# Substitutions in a minibinder against a PadR family regulator

A tyrosine on a target helix stood at the centre of the binding site, ringed by acidic and aromatic side chains of an 87-residue minibinder. The target was a transcription regulator PadR N-terminal domain-containing protein from Thermotogae.

Target sequence: MRHRGGRGFRGWWLASTILLLVAEKPSHGYELAERLAEFGIEIPGIGHMGNIYRVLADLEESGFLSTEWDTTVSPPRKIYRITPQGKLYLREILRSLEDMKRRIETLEERIKRVLQEE

Starting binder: SEDEEKEEKYKEMFNDFKEFANESSEETVVEYVADHRKEIIKLLADYYKYAKNASSSTISLLKEAISILKAGSSEKAIRKFIKVIRQ

Backbone model:
Amino acid sequence: MRHRGGRGFRGWWLASTILLLVAEKPSHGYELAERLAEFGIEIPGIGHMGNIYRVLADLEESGFLSTEWDTTVSPPRKIYRITPQGKLYLREILRSLEDMKRRIETLEERIKRVLQEE
Amino acid sequence: SEDEEKEEKYKEMFNDFKEFANESSEETVVEYVADHRKEIIKLLADYYKYAKNASSSTISLLKEAISILKAGSSEKAIRKFIKVIRQ
Repeated sequence: MRHRGGRGFRGWWLASTILLLVAEKPSHGYELAERLAEFGIEIPGIGHMGNIYRVLADLEESGFLSTEWDTTVSPPRKIYRITPQGKLYLREILRSLEDMKRRIETLEERIKRVLQEE
Repeated sequence: SEDEEKEEKYKEMFNDFKEFANESSEETVVEYVADHRKEIIKLLADYYKYAKNASSSTISLLKEAISILKAGSSEKAIRKFIKVIRQ
């Protein structure tokens, strides 16, 4: 069995980050691996680089990204850009991040309390 | 051994690529292969070089896939390559 599921937190984190990076600057799929690494997300080797393209395709199918051909380069390359629906989804991502921060803070506080009671 | 460790490494990388190719739409795989043609050729060639324990069908697949991708970078060549990988 080879399926690990890319839908958990790791999948969500990757998709959210790719959407953000494209929102900051319209991007080719080719350049996103390097930009993800700069963001602190490691893609472990060429066999997993296809996950970036799978996420891009999913975001486009969901209406969060649109594509056009960049004809200023040879050969032409597909370029992704954020849509208005994608920007609305970034707002949902932001709300999720704010909720996660609150949950992390609660956990940290409760752990500290347990450790101090000694 | 060092050779067995390399074979296992390249086998795993190949299996990851093959899984991606099988699970993704042809259009998505075409885009990825077009962008990373040379790296994919190297991955396949590395596995082929060290694949002493691979089945004859895997060896044949690797030989054909490498040959197709080396011969051209056209969309037609890439789609033919994908058919071979998906066998």

That tyrosine, target Y53, faced the binder's second helix, while the first helix lay against target G47, H48, G50 and R54. All structures and binding effects described here were computed, not measured. Each design was compared with its parent, the best design up to that point.

## H36F

Binder H36, in helix 2, touched target Y30, I46 and Y53 and hydrogen-bonded to Y53. The H36F variant was predicted to gain affinity and became the parent. Phenylalanine kept the same neighbours without the hydrogen bond, suggesting that a nonpolar ring suited this hydrophobic patch better.

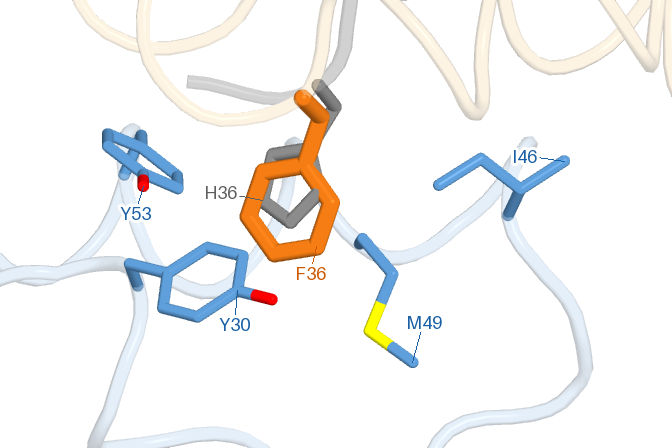
H36F, with the old side chain in gray, the new one in orange, and target Y30, I46, M49 and Y53 in blue. Throughout, dashed lines are the polar contacts of just the one model drawn; the text goes by what most predictions agree on, which may be fewer bonds.

## D35E

Binder D35, in helix 2, lay against target Y30, hydrogen-bonded to Y53 and formed a salt bridge with R77. Computationally, the binder carrying D35E bound comparably to the parent, which was retained. Glutamate preserved these interactions and reached the backbone of target G29 and Y30, so either acid seemed to fit.

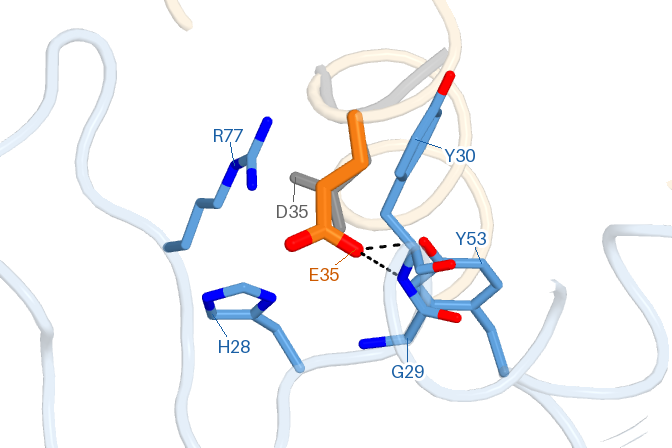
D35E with target G29, Y30, Y53 and R77.

## Y32I

Binder Y32, in helix 2, covered target I46, M49, G50 and Y53 and hydrogen-bonded to the I46 backbone. Variant Y32I behaved as a severely compromised binder in the predictions. Isoleucine reached only M49 and Y53, and salt bridges to target R54 and K78 disappeared elsewhere. A short, branched side chain probably could not fill the ring's space.

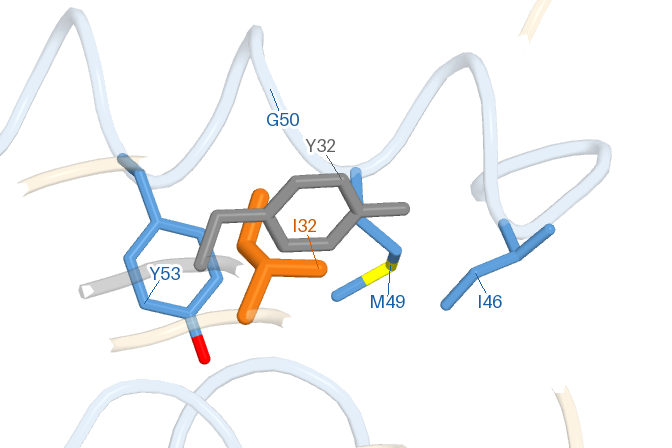
Y32I with target I46, M49, G50 and Y53.

## E39G

Binder E39, farther along helix 2, rested against target I46. The E39G variant was expected to lose affinity. Glycine only grazed I46, and it may also have made the helix less stable.

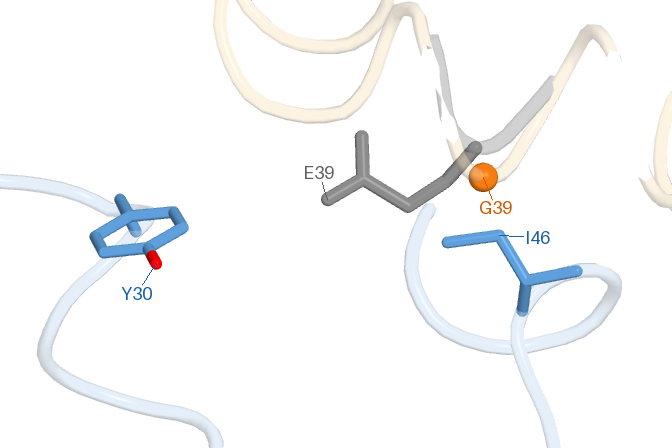
E39G with target Y30 and I46.

## Y32K

Y32K put lysine in place of the binder ring that spanned target I46, M49, G50 and Y53. Computationally, this design bound far less favorably than the parent. Lysine lost both the packing and the backbone hydrogen bond at I46, and binder E31 lost its salt bridge to target K78. A flexible, charged chain seemed a poor match for this largely nonpolar surface.

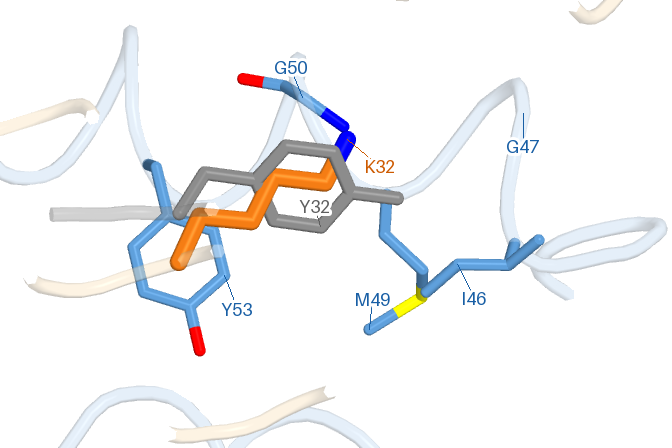
Y32K with target I46, G47, M49, G50 and Y53.

## D35Y+E39I

This design replaced binder D35, which engaged target Y30, Y53 and R77, and binder E39, which touched target I46. Variant D35Y+E39I was modelled as a much poorer binder. It could not be placed reliably on the target, so no new contacts could be read, and this design alone could not separate the two effects.

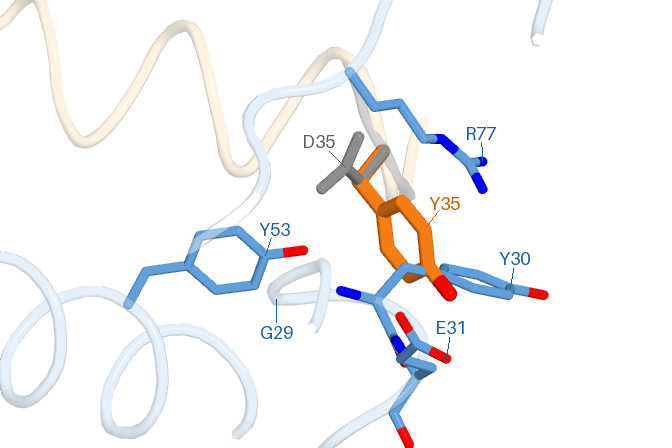
D35Y, from the variant laid onto the parent's pose, with target G29, Y30, E31, Y53 and R77.

## D35S

D35S put a small, neutral side chain where the binder's aspartate had bonded to target Y53 and R77. The variant was predicted to suffer a large loss of affinity. Its binding geometry was uncertain, but the contrast with D35E suggested that a hydroxyl could not stand in for the carboxylate.

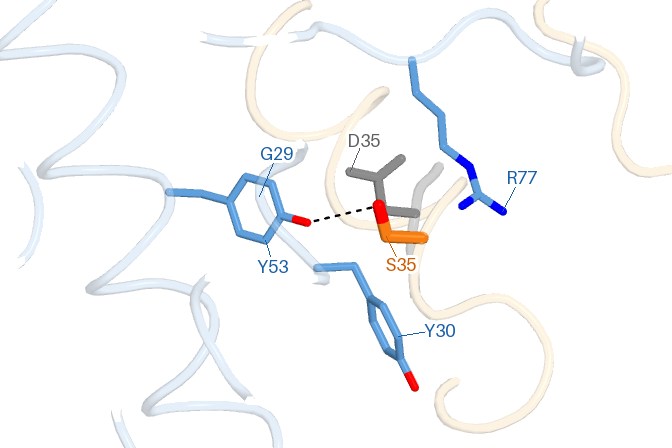
D35S with target G29, Y30, Y53 and R77.

## E31Q

Binder E31, in helix 2, touched target Y53, paired with K78 and hydrogen-bonded to Y80. Computationally, the binder carrying E31Q bound unfavorably compared with the parent. Glutamine stayed beside Y53 and K78 but lost the salt bridge and the interactions with Y80. Since the two side chains are similar in size, the charge probably mattered.

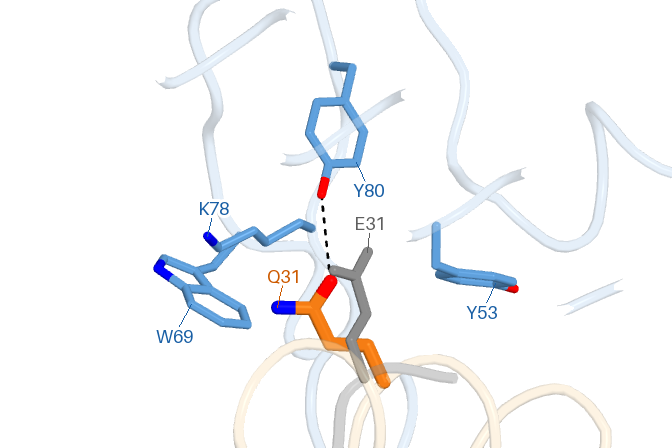
E31Q with target Y53, W69, K78 and Y80.

## D35Y

D35Y, now on its own, replaced the binder acid nestled among target Y30, Y53 and R77. The variant behaved as a badly compromised binder in the calculations, with no dependable placement on the target. This substitution was therefore sufficient for a large predicted loss without E39I. Both serine and tyrosine fared poorly here, pointing to the missing charge more than to size.

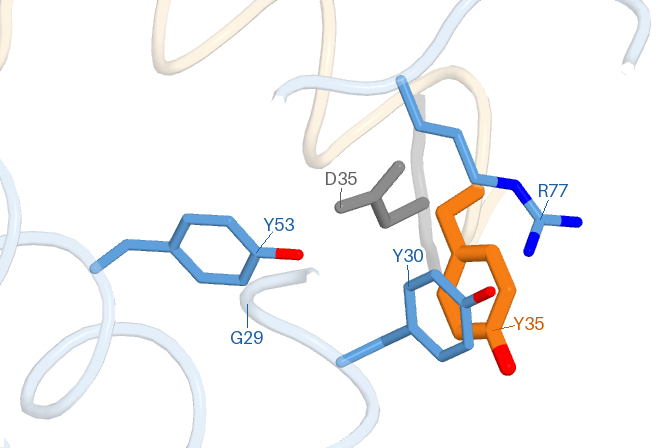
D35Y with target G29, Y30, Y53 and R77.

## E39D

E39D shortened the binder side chain that leaned on target I46. The variant was expected to keep the parent's affinity and was not carried forward. Aspartate maintained the I46 contact, which may explain why it was tolerated when glycine was not.

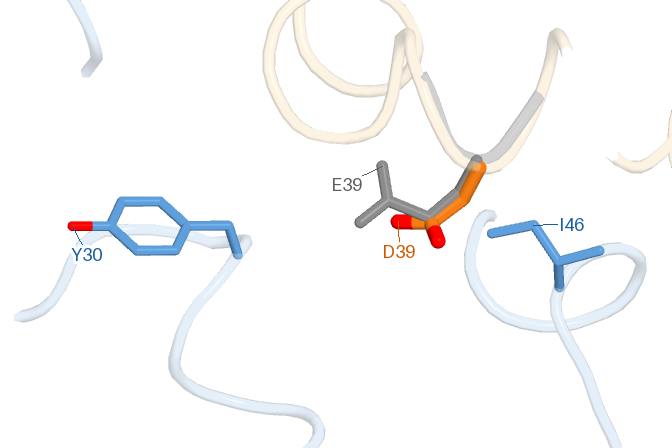
E39D with target Y30 and I46.

## V30F+Y32F

In helix 2, binder V30 had no consistent target contact, while binder Y32 covered target I46, M49, G50 and Y53. Computationally, the binder carrying V30F+Y32F bound more favorably than the parent and replaced it.

Binder F30 reached a new patch at target W69, P75 and P76, and binder E27 also engaged W69. F32 kept a ring against I46, M49 and Y53 without the backbone hydrogen bond, and binder E31 lost its salt bridge to target K78. The added nonpolar contact plausibly outweighed the losses, but neither substitution was tested alone.

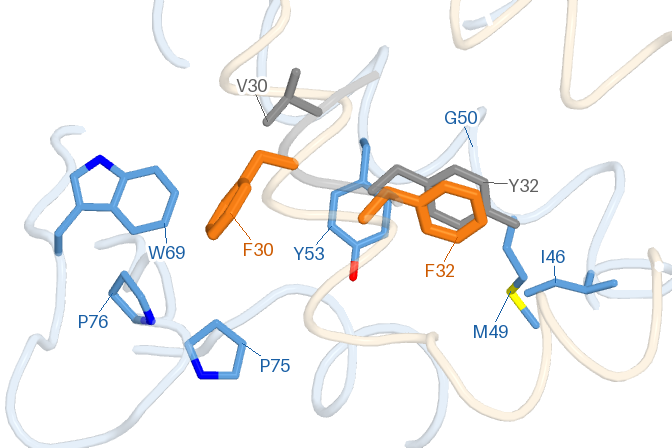
V30F+Y32F with target I46, M49, G50, Y53, W69, P75 and P76.

## F20S

Binder F20, in helix 1, lay over target G50, Y53 and R54. Variant F20S was modelled as a compromised binder. Serine hydrogen-bonded to R54 but gave up the ring's packing, and binder E27 lost its links to target W69 and K78. The new polar bond apparently did not repay the lost surface.

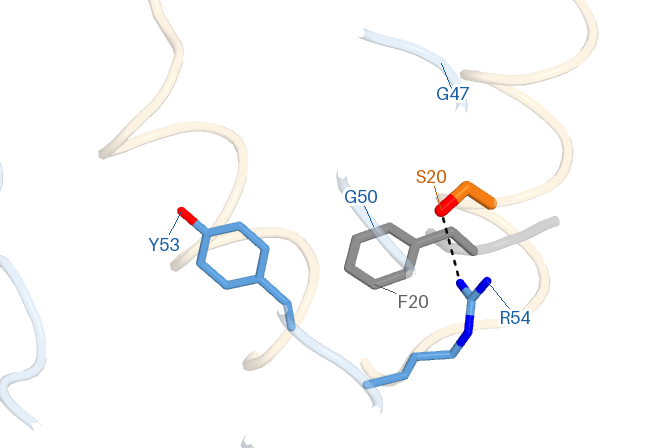
F20S with target G47, G50, Y53 and R54.

## E39M+S73Y

In this parent, binder E39 touched target I46 and hydrogen-bonded to Y30, while S73, in a binder loop, just brushed target P75. The E39M+S73Y variant was predicted to lose affinity. Methionine contacted I46 and M49, and tyrosine settled against P75. Losing the Y30 hydrogen bond may have outweighed this extra packing, although either substitution could have been responsible.

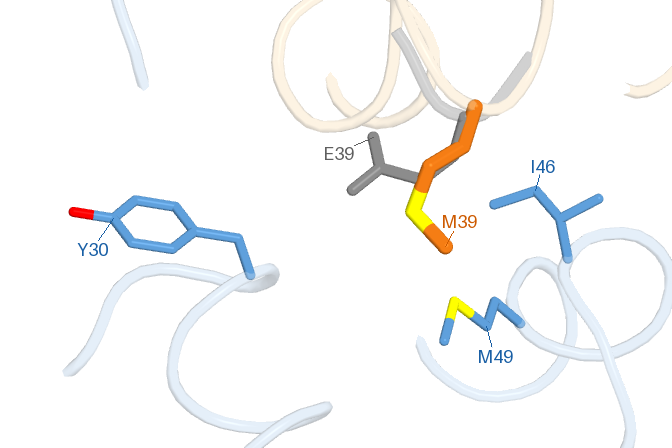
E39M with target Y30, I46 and M49.

## M13E

Binder M13, in helix 1, made only glancing contact with target I46 and G47. Computationally, the binder carrying M13E bound favorably compared with the parent, and the substitution was kept. Glutamate merely skimmed target G45, I46 and G47, so the contacts did not explain the gain. An acid may have suited the backbone amides nearby.

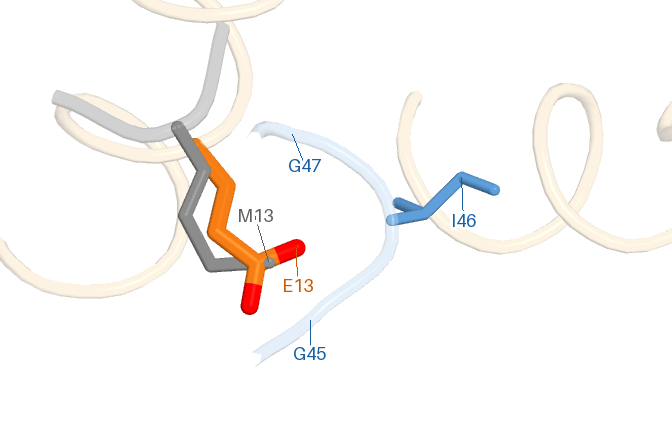
M13E with target G45, I46 and G47.

## F20H

F20H placed a smaller, more polar ring where the binder's phenylalanine met target G50, Y53 and R54. The variant behaved as a weaker binder in the predictions. Histidine retained only G50, and binder E23 lost its salt bridge to target R54. Together with F20S, this suggested a need for a large nonpolar side chain.

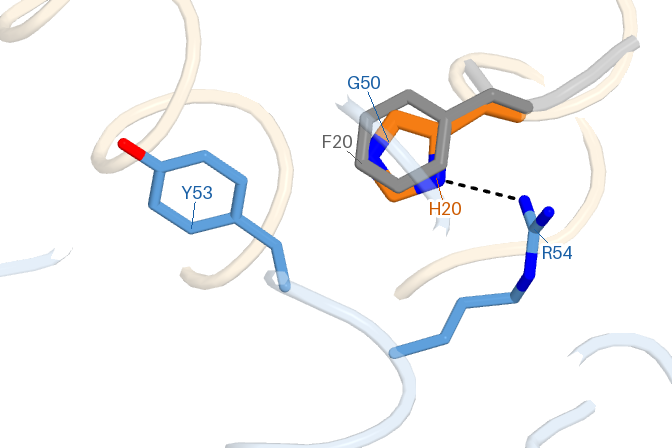
F20H with target G50, Y53 and R54.

## D16L

Binder D16, in helix 1, touched target G47 and hydrogen-bonded to H48. The D16L variant was predicted to gain affinity and was carried forward. Leucine lay against both G47 and H48, and binder E13 gained contact with target G45. Covering the glycine backbone and histidine ring was probably worth more than the hydrogen bond.

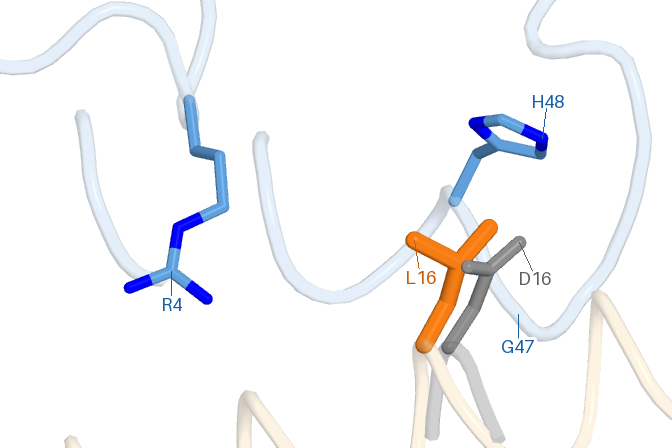
D16L with target R4, G47 and H48.

## M13E+D16L+V30F+Y32F+H36F

The best design overall combined these five substitutions. It was predicted to bind far better than the starting binder, and its interface was modelled with confidence.

Final binder: SEDEEKEEKYKEEFNLFKEFANESSEETVFEFVADFRKEIIKLLADYYKYAKNASSSTISLLKEAISILKAGSSEKAIRKFIKVIRQ

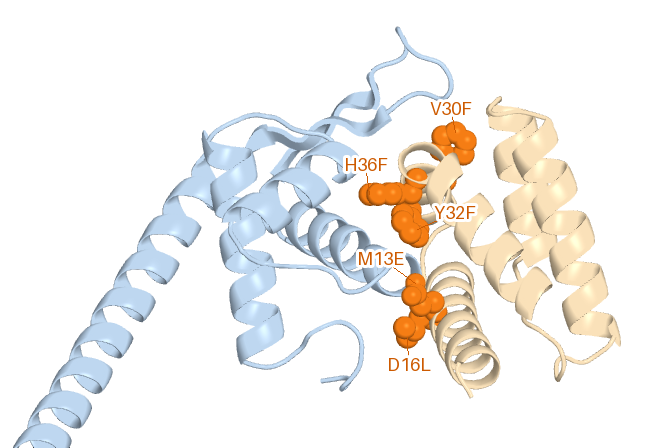
The final complex, with the target in pale blue, the binder in pale orange, and side chains that differ from the start as orange spheres.

## What this target wanted from a binder

The predictions favored an aromatic core flanked by acids. Phenylalanines at binder positions 32 and 36 covered target I46, M49 and Y53, while binder F20 covered target G50, Y53 and R54. Binder F30 extended the interface to target W69 and P76, though its benefit was seen only together with Y32F.

Beside this core, binder position 35 called for aspartate or glutamate facing target Y53 and R77, and position 31 preferred glutamate to glutamine near target K78 and Y80. Either acid served at binder position 39. On helix 1, the predictions favored leucine at 16 and glutamate at 13, which hydrogen-bonded to the backbone of target I46 and G47 in the final model.

The changes most strongly disfavored were removing the acid at binder position 35 and removing the ring at 32. Smaller polar residues at 20, glycine at 39 and the E39M+S73Y pair also reduced predicted affinity.